# Substitutions in a minibinder against a Pseudomonas DUF1493 family protein

The target was a DUF1493 family protein from Pseudomonas.

Target sequence: MKLAADLPDNPTLRELVQLLHEEIGLPEHKTVSLKTSINLDLGCNGSDALHLMEVLEEHFGLDLADYDAYRYFQPAGNDPHFKRDAKGRGNKVPLTIGMLYAAINSGQWDTHTLEG

Starting binder sequence: SREEMNEYIRRLKKELDPEERKVLRRMLLTVSQDEKEEFYRYLKEKGIEDDLDEVLYYIAEFFYHEYDREEFREFYEKVLKLRKKKKKKKKKKQ

This is the structural model for those sequences.
């Protein structure tokens, strides 16, 4: 995989990138950056997204009280039909590697801050 | 308020045992913030938000039975297993 030069060289980001590669696969011939969205650019969705977020929570100890699952992902295969926040298929907010990195560094998911 | 609900969830995470925290995590990863607020109001209306032995059961009851979300049947079954395990532990200690 190819990493953009703007990625900080530190253990936390290296661990994040390694987990992303292991869980969803990173493109071998494309450069990934802090602006790469795992849901829109990399296509992470459904049970893969659920599993990824479980791994991130467990590995980094994230506080997910403010996390809204339907804001970023649509389930596939076991798709719940609770539709209040899934009204448009194109309405998902990009979830970037930079947002994951910021949440890990702070230790908690704060939707307003991460998306601002 | 959403802030009160988020602080309540943080309290649950601290006070639940490791297996119960896994169940809470799975539910937090599958619901919206609006659903969390409705659930929190449900617990307050029933006056049970401080009964931690029962809270996971009421999460599953709310989403599977009261909110009619069939996709929560798997989580409901997991919570029932945890509840049975907890009853066995209480019997042993008594």
């Amino acid at each position: 995989m190819k990493l953009a030069a703007d990625l900080p060289d530190n253990p936390t980001l290296r661990e994040l990138v390694q987990l992303l590669h292991e869980e969803i696969g990173l493109p071998e011939h494309k450069t990934v950056s802090l602006k790469t969205s795992i849901n829109l650019d990399l296509g992470c969705n459904g049970s893969d997204a659920l599993h990824l977020m479980e791994v991130l929570e467990e590995h980094f100890g994230l506080d997910l009280a403010d996390y809204d699952a339907y804001r970023y992902f649509q389930p596939a295969g076991n798709d719940p039909h609770f539709k209040r926040d899934a009204k448009g298929r194109g309405n998902k907010v990009p979830l970037t590697i930079g947002m994951l990195y910021a949440a890990i560094n702070s230790g908690q998911w704060d939707t307003h801050t991460l998306e601002g | 308020s959403r802030e009160e609900m988020n602080e309540y969830i943080r309290r649950l995470k601290k006070e639940l045992d490791p297996e119960e925290r896994k169940v809470l995590r799975r539910m937090l990863l599958t619901v919206s913030q609006d659903e969390k607020e409705e659930f929190y109001r449900y617990l307050k209306e029933k006056g049970i938000e401080d009964d931690l032995d029962e809270v996971l059961y009421y999460i599953a009851e709310f989403f599977y039975h009261e909110y009619d979300r069939e996709e929560f049947r798997e989580f409901y079954e997991k919570v029932l297993k945890l509840r049975k395990k907890k009853k066995k532990k209480k019997k042993k200690k008594q």

All structures and effects described here were predicted computationally and have not been verified by experiment.

## 1. R10V+Q33E+E35N

R10V+Q33E+E35N was predicted to impair binding severely relative to its parent, the starting design. In the parent, Arg10 of helix 1 formed a salt bridge with target Asp63. In helix 3, Gln33 hydrogen-bonded to target Asp66 and Asp68, and Glu35 rested against target Phe82. The variant could not be placed reliably on the target, and the damage could not be traced to one substitution.

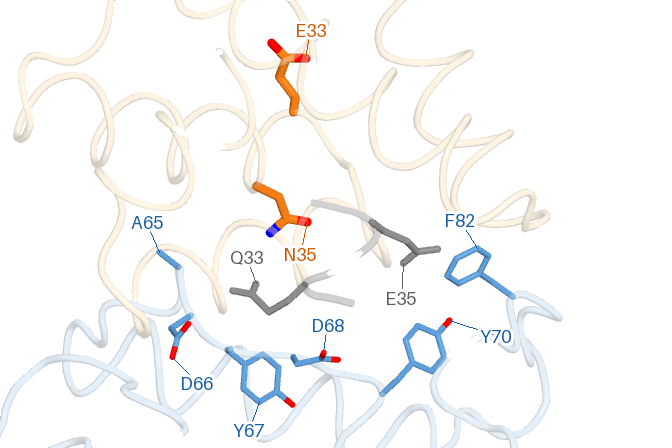
Q33E+E35N overlaid on the parent's pose, with old side chains gray, new ones orange, and target residues, including Asp66, Asp68 and Phe82, blue. In every panel, a dashed line is a polar contact in that particular model; the text goes by what most predictions agree on, which may be fewer bonds.

## 2. K13L+E71N

K13L+E71N was predicted to be harmful. Lys13 of binder helix 1 had paired with target Glu57 and hydrogen-bonded to the backbone of target Leu62. A leucine side chain can do neither, and Leu13 found no lasting contact. Binder loop position 71 had no stable partner before or after, although an indirect effect there remained possible.

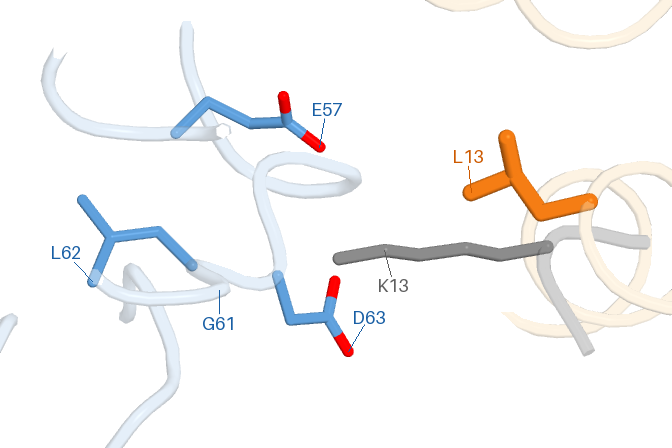
K13L beside target Glu57, Gly61, Leu62 and Asp63.

## 3. I9F+R26Y+E35I

I9F+R26Y+E35I was predicted to impair binding. Binder position 9, in helix 1, lost its contact with target Ala65. In helix 2, Tyr26 lay against target Leu50, whereas arginine had paired with target Glu54. Position 35 exchanged target Phe82 for His81 and Asp85. The binder's Arg25, Lys36 and Arg69 also lost contacts, suggesting a disturbance that spread beyond the substituted sites.

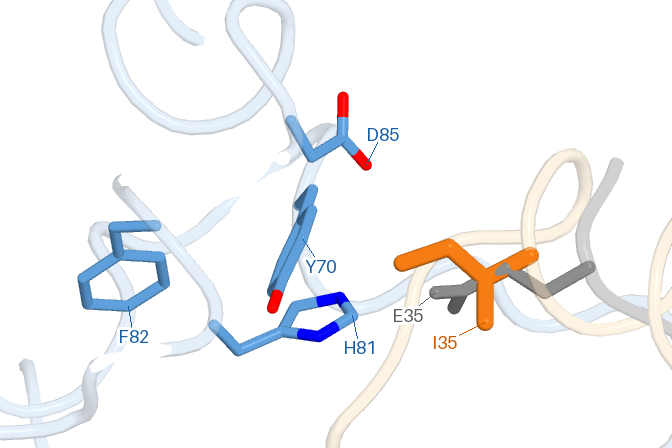
E35I with target Tyr70, His81, Phe82 and Asp85.

## 4. K36A+Y67N

K36A+Y67N was predicted to be very harmful. Lys36 of binder helix 3 had donated hydrogen bonds to the target backbone at Ala65 and Tyr67. The binder's own Tyr67, in helix 4, had packed against target Phe82 and hydrogen-bonded to target Arg84. No dependable complex emerged, perhaps because the shorter side chains could not reach these partners.

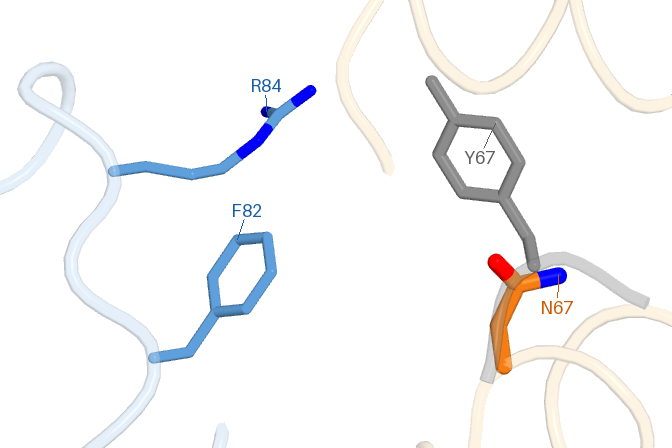
Y67N near target Phe82 and Arg84.

## 5. L29Y+K36R

L29Y+K36R was predicted to impair binding greatly. Leu29 of binder helix 2 had nestled among target Leu50, Met53, Glu54, Leu64 and Tyr67, a largely hydrophobic patch. Tyrosine lost the last two and hydrogen-bonded to target Glu57. Binder Arg36 preserved lysine's backbone bonds, so a poor fit of the larger, more polar ring was a plausible cause, though it was not tested alone.

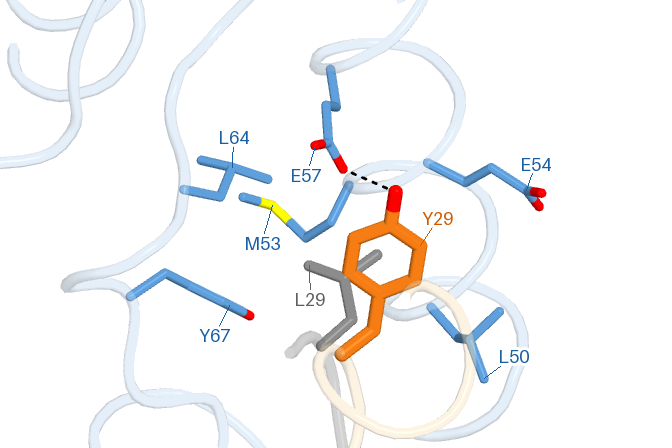
L29Y among target Leu50, Met53, Glu54, Glu57, Leu64 and Tyr67.

## 6. R26K+E35Q

R26K+E35Q was predicted to be harmless but offered no advantage, so the parent was retained. Binder Lys26 gave up the salt bridge to target Glu54 and only grazed target Leu50, while Gln35, similar in shape to glutamate, stayed against target Phe82. Binder Arg69 lost its bond to target Tyr70. New links from binder Asp34 to target Lys87 and from binder Lys36 to the backbone of target Leu64 may have compensated.

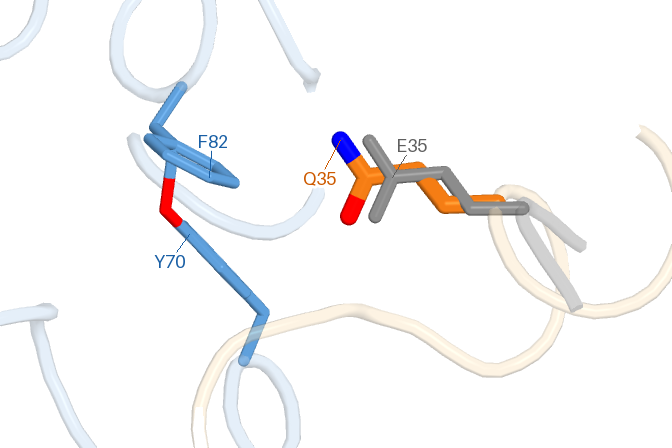
E35Q beside target Tyr70 and Phe82.

## 7. T30Q+D68G

T30Q+D68G was predicted to improve binding, and this variant became the parent. Gln30, at the end of binder helix 2, touched target Leu50 as threonine had. Binder loop position 68 made no persistent contact in either form, so these contacts did not explain the gain. Glycine may have eased the turn after helix 4, or removing a negative charge may have suited the acidic target.

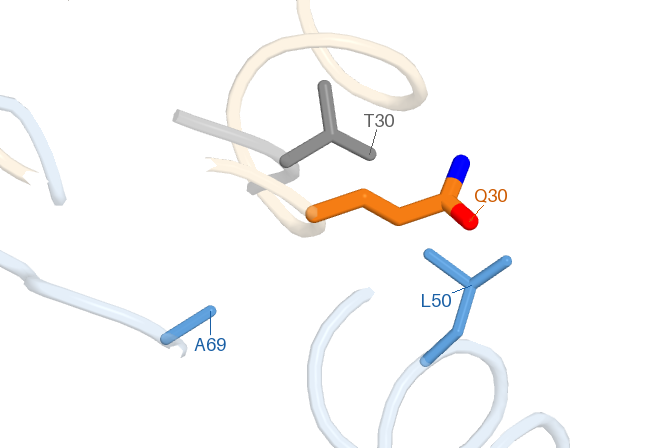
T30Q with target Leu50 and Ala69.

## 8. Q30R+K36R+E71A

Against the new parent, Q30R+K36R+E71A was predicted to be highly harmful. Binder Gln30 had contacted target Leu50, Lys36 had bonded to the target backbone, and Glu71 had brushed target Ala76 and Gly77. The variant had no reliable placement. Both variants containing K36R thus fared badly, but each carried other substitutions.

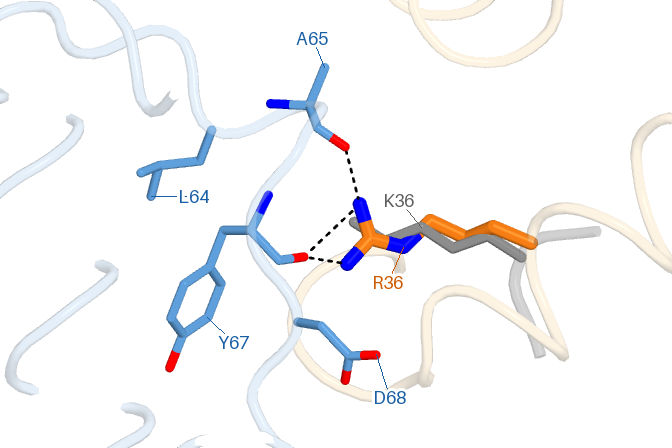
K36R near target Leu64, Ala65, Tyr67 and Asp68.

## 9. R26P+S32N

R26P+S32N was predicted to be harmful. Binder Pro26 still touched target Glu54 but could not form a salt bridge, and Asn32, in the loop after helix 2, remained against target Tyr70. Since the same bridge had been lost harmlessly in variant 6, strain from proline within a helix, or an altered loop conformation, seemed a likelier cause.

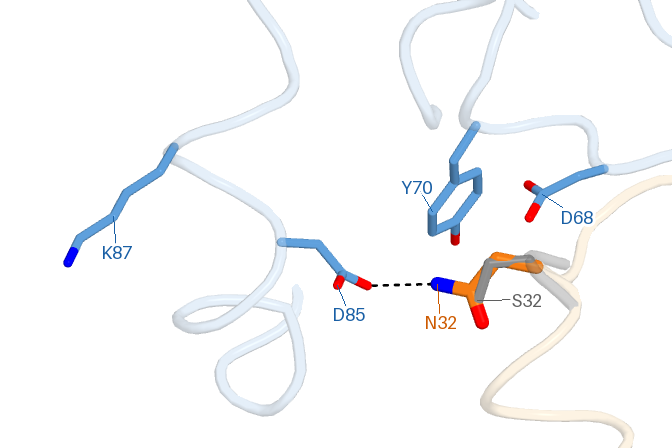
S32N with target Asp68, Tyr70, Asp85 and Lys87.

## 10. R10T+K13A

R10T+K13A was predicted to leave binding essentially unchanged and was not carried forward. Binder Thr10 replaced the salt bridge to target Asp63 with a hydrogen bond, and Ala13 no longer reached target Glu57. The backbone bond between binder Val31 and target Ala69 also disappeared, while binder Asn6 gained packing against target Asp66. These two salt bridges from helix 1 therefore appeared dispensable, and the loss of one was probably not the whole explanation for variant 2.

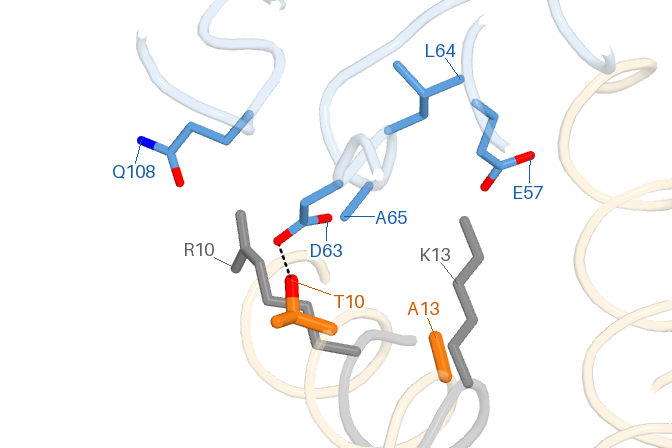
R10T+K13A facing target Glu57, Asp63, Leu64 and Ala65.

## 11. N6K+V31L+E71S

N6K+V31L+E71S was predicted to be helpful and became the next parent. In binder helix 1, Lys6 turned a hydrogen bond with target Asp66 into a salt bridge. Loop residue Leu31 kept the backbone bond to target Ala69. Ser71 hydrogen-bonded through both backbone and side chain to target Asp79, which glutamate would tend to repel.

Binder Glu35, Tyr67 and Arg69 also gained packing around target Phe82, although Lys36 lost one backbone bond. A better match to the two target aspartates was a reasonable explanation, but the individual contributions were not separated.

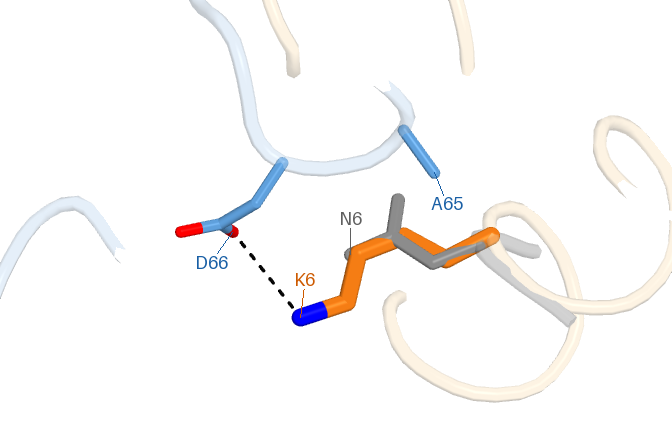
N6K beside target Ala65 and Asp66.

## 12. R26Q+S32P

R26Q+S32P was predicted to impair binding sharply. The parent's Arg26 had paired with target Glu54, and its Ser32 had lain against target Tyr70; the variant gave no trustworthy complex. Glutamine removed a charge, while proline may have distorted the loop next to binder Leu31 and Gln33, both of which bonded to the target through their backbones.

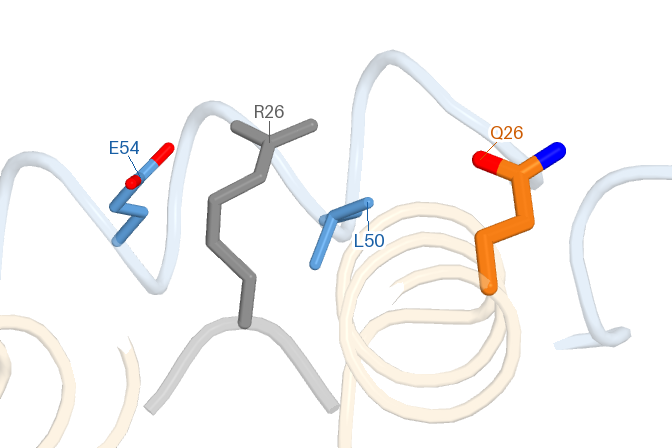
R26Q overlaid on the parent's pose near target Leu50 and Glu54.

## 13. R10H+R25Y+S32H

R10H+R25Y+S32H was predicted to be very harmful. Binder His10 hydrogen-bonded to target Asp63 in place of the salt bridge, and Tyr25 in helix 2 touched target Glu57 as arginine had. Binder position 32 moved from target Tyr70 to Asp68, and neighboring Gln33 lost contact with target Tyr67. A bulky ring may have suited this loop poorly, but these modest changes did not fully explain so large an effect.

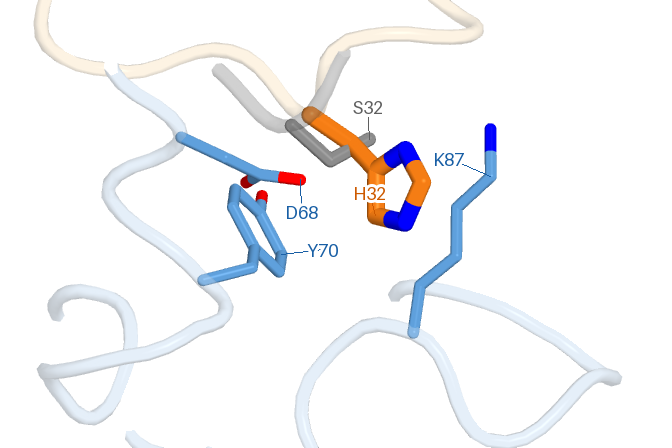
S32H with target Asp68, Tyr70 and Lys87.

## 14. R25Q+E35N+R69H

With R25Q+E35N+R69H, binding was predicted to be severely impaired. Binder loop residue Arg69 had made a hydrogen bond to target Tyr70, a salt bridge to target Asp79 and a contact with target Phe82. Histidine, shorter and mostly neutral, was unlikely to do all three. Binder Arg25 and Glu35, formerly against target Glu57 and Phe82, were shortened too, and the variant's position on the target was uncertain.

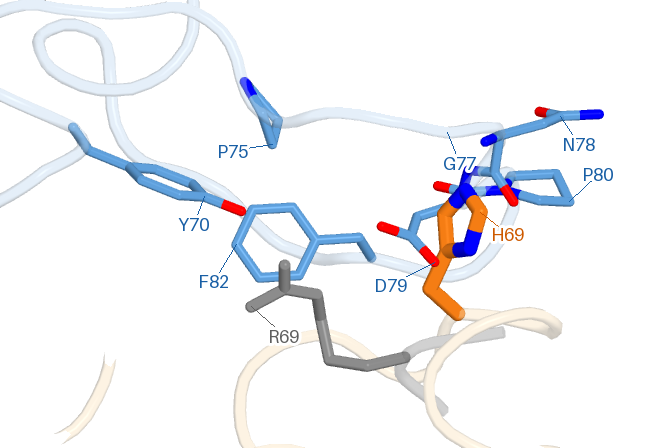
R69H overlaid on the parent's pose among target residues including Tyr70, Asp79 and Phe82.

## 15. L29M+L31Y+E70Q

L29M+L31Y+E70Q was predicted to be strongly harmful. Binder Met29 stayed on the hydrophobic patch but traded target Tyr67 for Glu57 and Leu64. Binder Tyr31 lost the backbone bond to target Ala69 and only skimmed the surface. Binder loop residues Gln70 and Ser71 both lost backbone bonds to target Asp79. The new side chains may therefore have displaced the main chain in two loops at once.

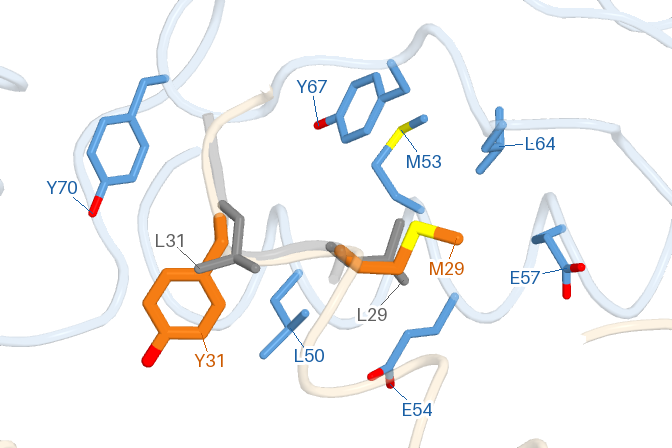
L29M+L31Y with target residues including Leu50, Met53, Tyr67 and Tyr70.

## 16. K6L+Y64I

K6L+Y64I was predicted to impair binding greatly. Leucine could not reproduce the salt bridge from binder Lys6 to target Asp66. Tyr64 of binder helix 4 had no stable target contact, so any effect of its replacement probably arose within the binder's fold. No reliable complex was available to distinguish these possibilities.

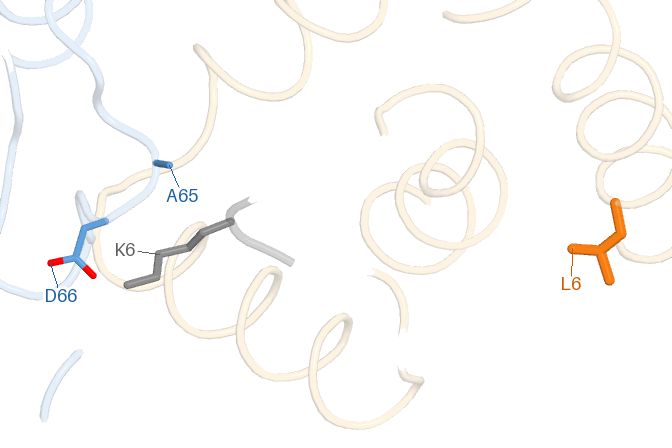
K6L overlaid on the parent's pose beside target Ala65 and Asp66.

## 17. K6E+R25A+E35L

K6E+R25A+E35L was predicted to be highly harmful. Binder Glu6 put a negative charge where lysine had paired with target Asp66. Ala25 removed most of the side chain that had met target Glu57, and Leu35 changed the group facing target Phe82. The variant could not be positioned with confidence, and charge repulsion was one plausible contributor.

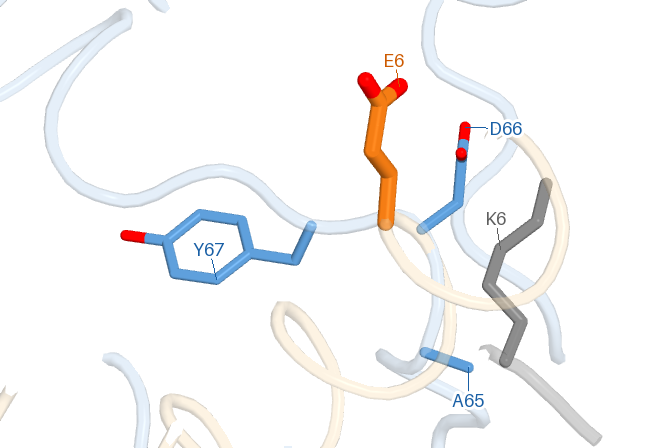
K6E overlaid on the parent's pose near target Ala65, Asp66 and Tyr67.

## 18. Q30H+Q33F+E35A

For Q30H+Q33F+E35A, a large impairment of binding was predicted. Binder His30 and Ala35 still touched target Leu50 and Phe82, respectively. Binder Phe33 kept its backbone bond to target Asp68 but lost glutamine's bond to the backbone of target Ala65 and its contact with target Tyr67. The binder shifted, breaking the bond from its Leu31 to target Ala69. The glutamine amide may have helped hold the two chains in register.

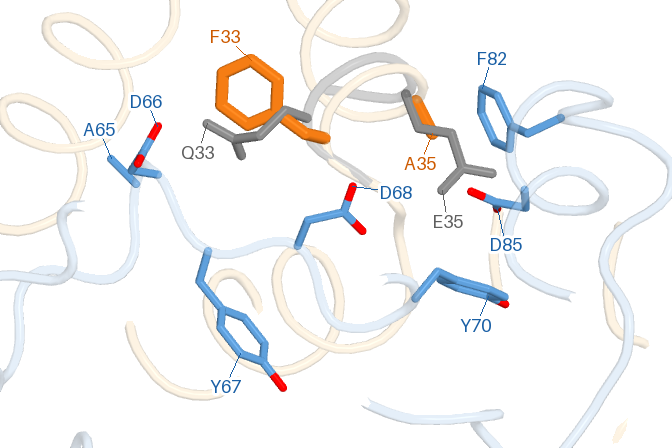
Q33F+E35A with target residues including Ala65, Asp66, Tyr67, Asp68 and Phe82.

## 19. R25I+E35Y

R25I+E35Y was predicted to be very harmful. Binder Ile25 and Tyr35 made no lasting contacts, whereas their predecessors had met target Glu57 and Phe82. The binder moved, and its Leu31, Gln33 and Tyr67 each lost an interaction. Either a β-branched residue in helix 2 or a bulky ring in helix 3 could have prompted the shift.

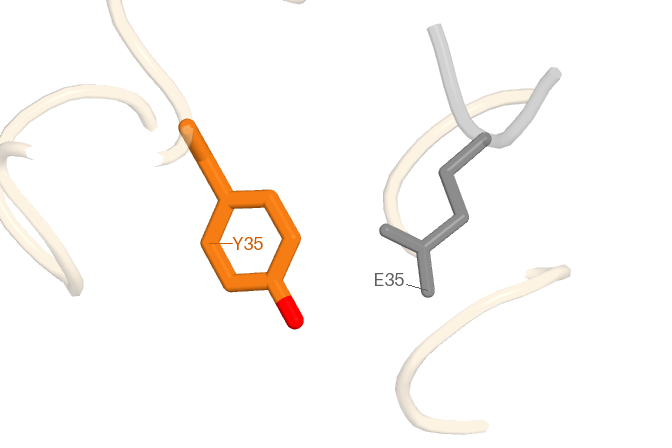
E35Y with the parent binder overlaid on the variant's pose and no target residue close enough to draw.

## The final design

The best design was variant 11, which carried N6K+T30Q+V31L+D68G+E71S relative to the start. Together these substitutions were predicted to improve binding greatly, and the interface was modelled with confidence.

Final binder sequence: SREEMKEYIRRLKKELDPEERKVLRRMLLQLSQDEKEEFYRYLKEKGIEDDLDEVLYYIAEFFYHEYGRESFREFYEKVLKLRKKKKKKKKKKQ

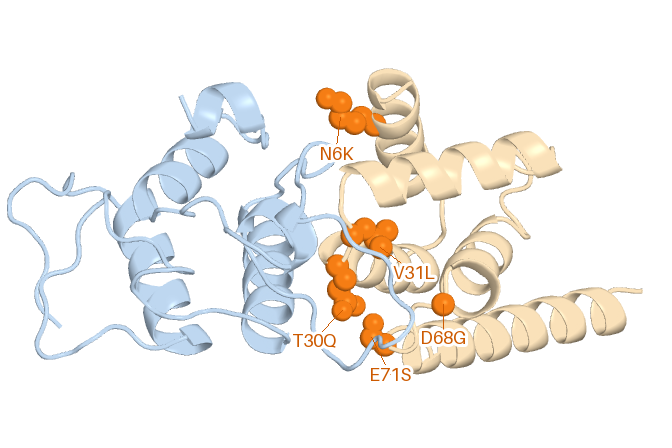
The final complex, with the target pale blue, the binder pale orange and side chains that differ from the start shown as orange spheres.

## What the target wanted from a binder

Because every variant combined substitutions, the preferences at single positions remained inferences. At the center, the predictions favored leucine at binder position 29, against target Leu50, Met53 and Tyr67, with Gln30 alongside. Next to this patch, binder Leu31, Gln33 and Lys36 hydrogen-bonded along target residues 65 to 69. This arrangement appeared to suit a small serine at 32 and long hydrogen-bond donors at 33 and 36.

The favored design met target Asp66 with a positive Lys6, and target Asp79 with Arg69, the backbone of Glu70 and a small, polar Ser71, in a loop that also carried Gly68. Binder Glu35, Tyr67 and Arg69 supplied long or aromatic side chains around target Phe82, with glutamine tolerated at 35. Salt bridges from binder positions 10, 13 and 26 appeared less important, since each was lost in a variant predicted to be harmless.

The predictions disfavored variants that placed aromatic rings at binder positions 25, 29, 31, 32, 33 or 35, or proline at 26 or 32. They also disfavored those that replaced binder Lys36, shortened binder Arg25, Tyr67 or Arg69, or put a hydrophobic or acidic residue at position 6.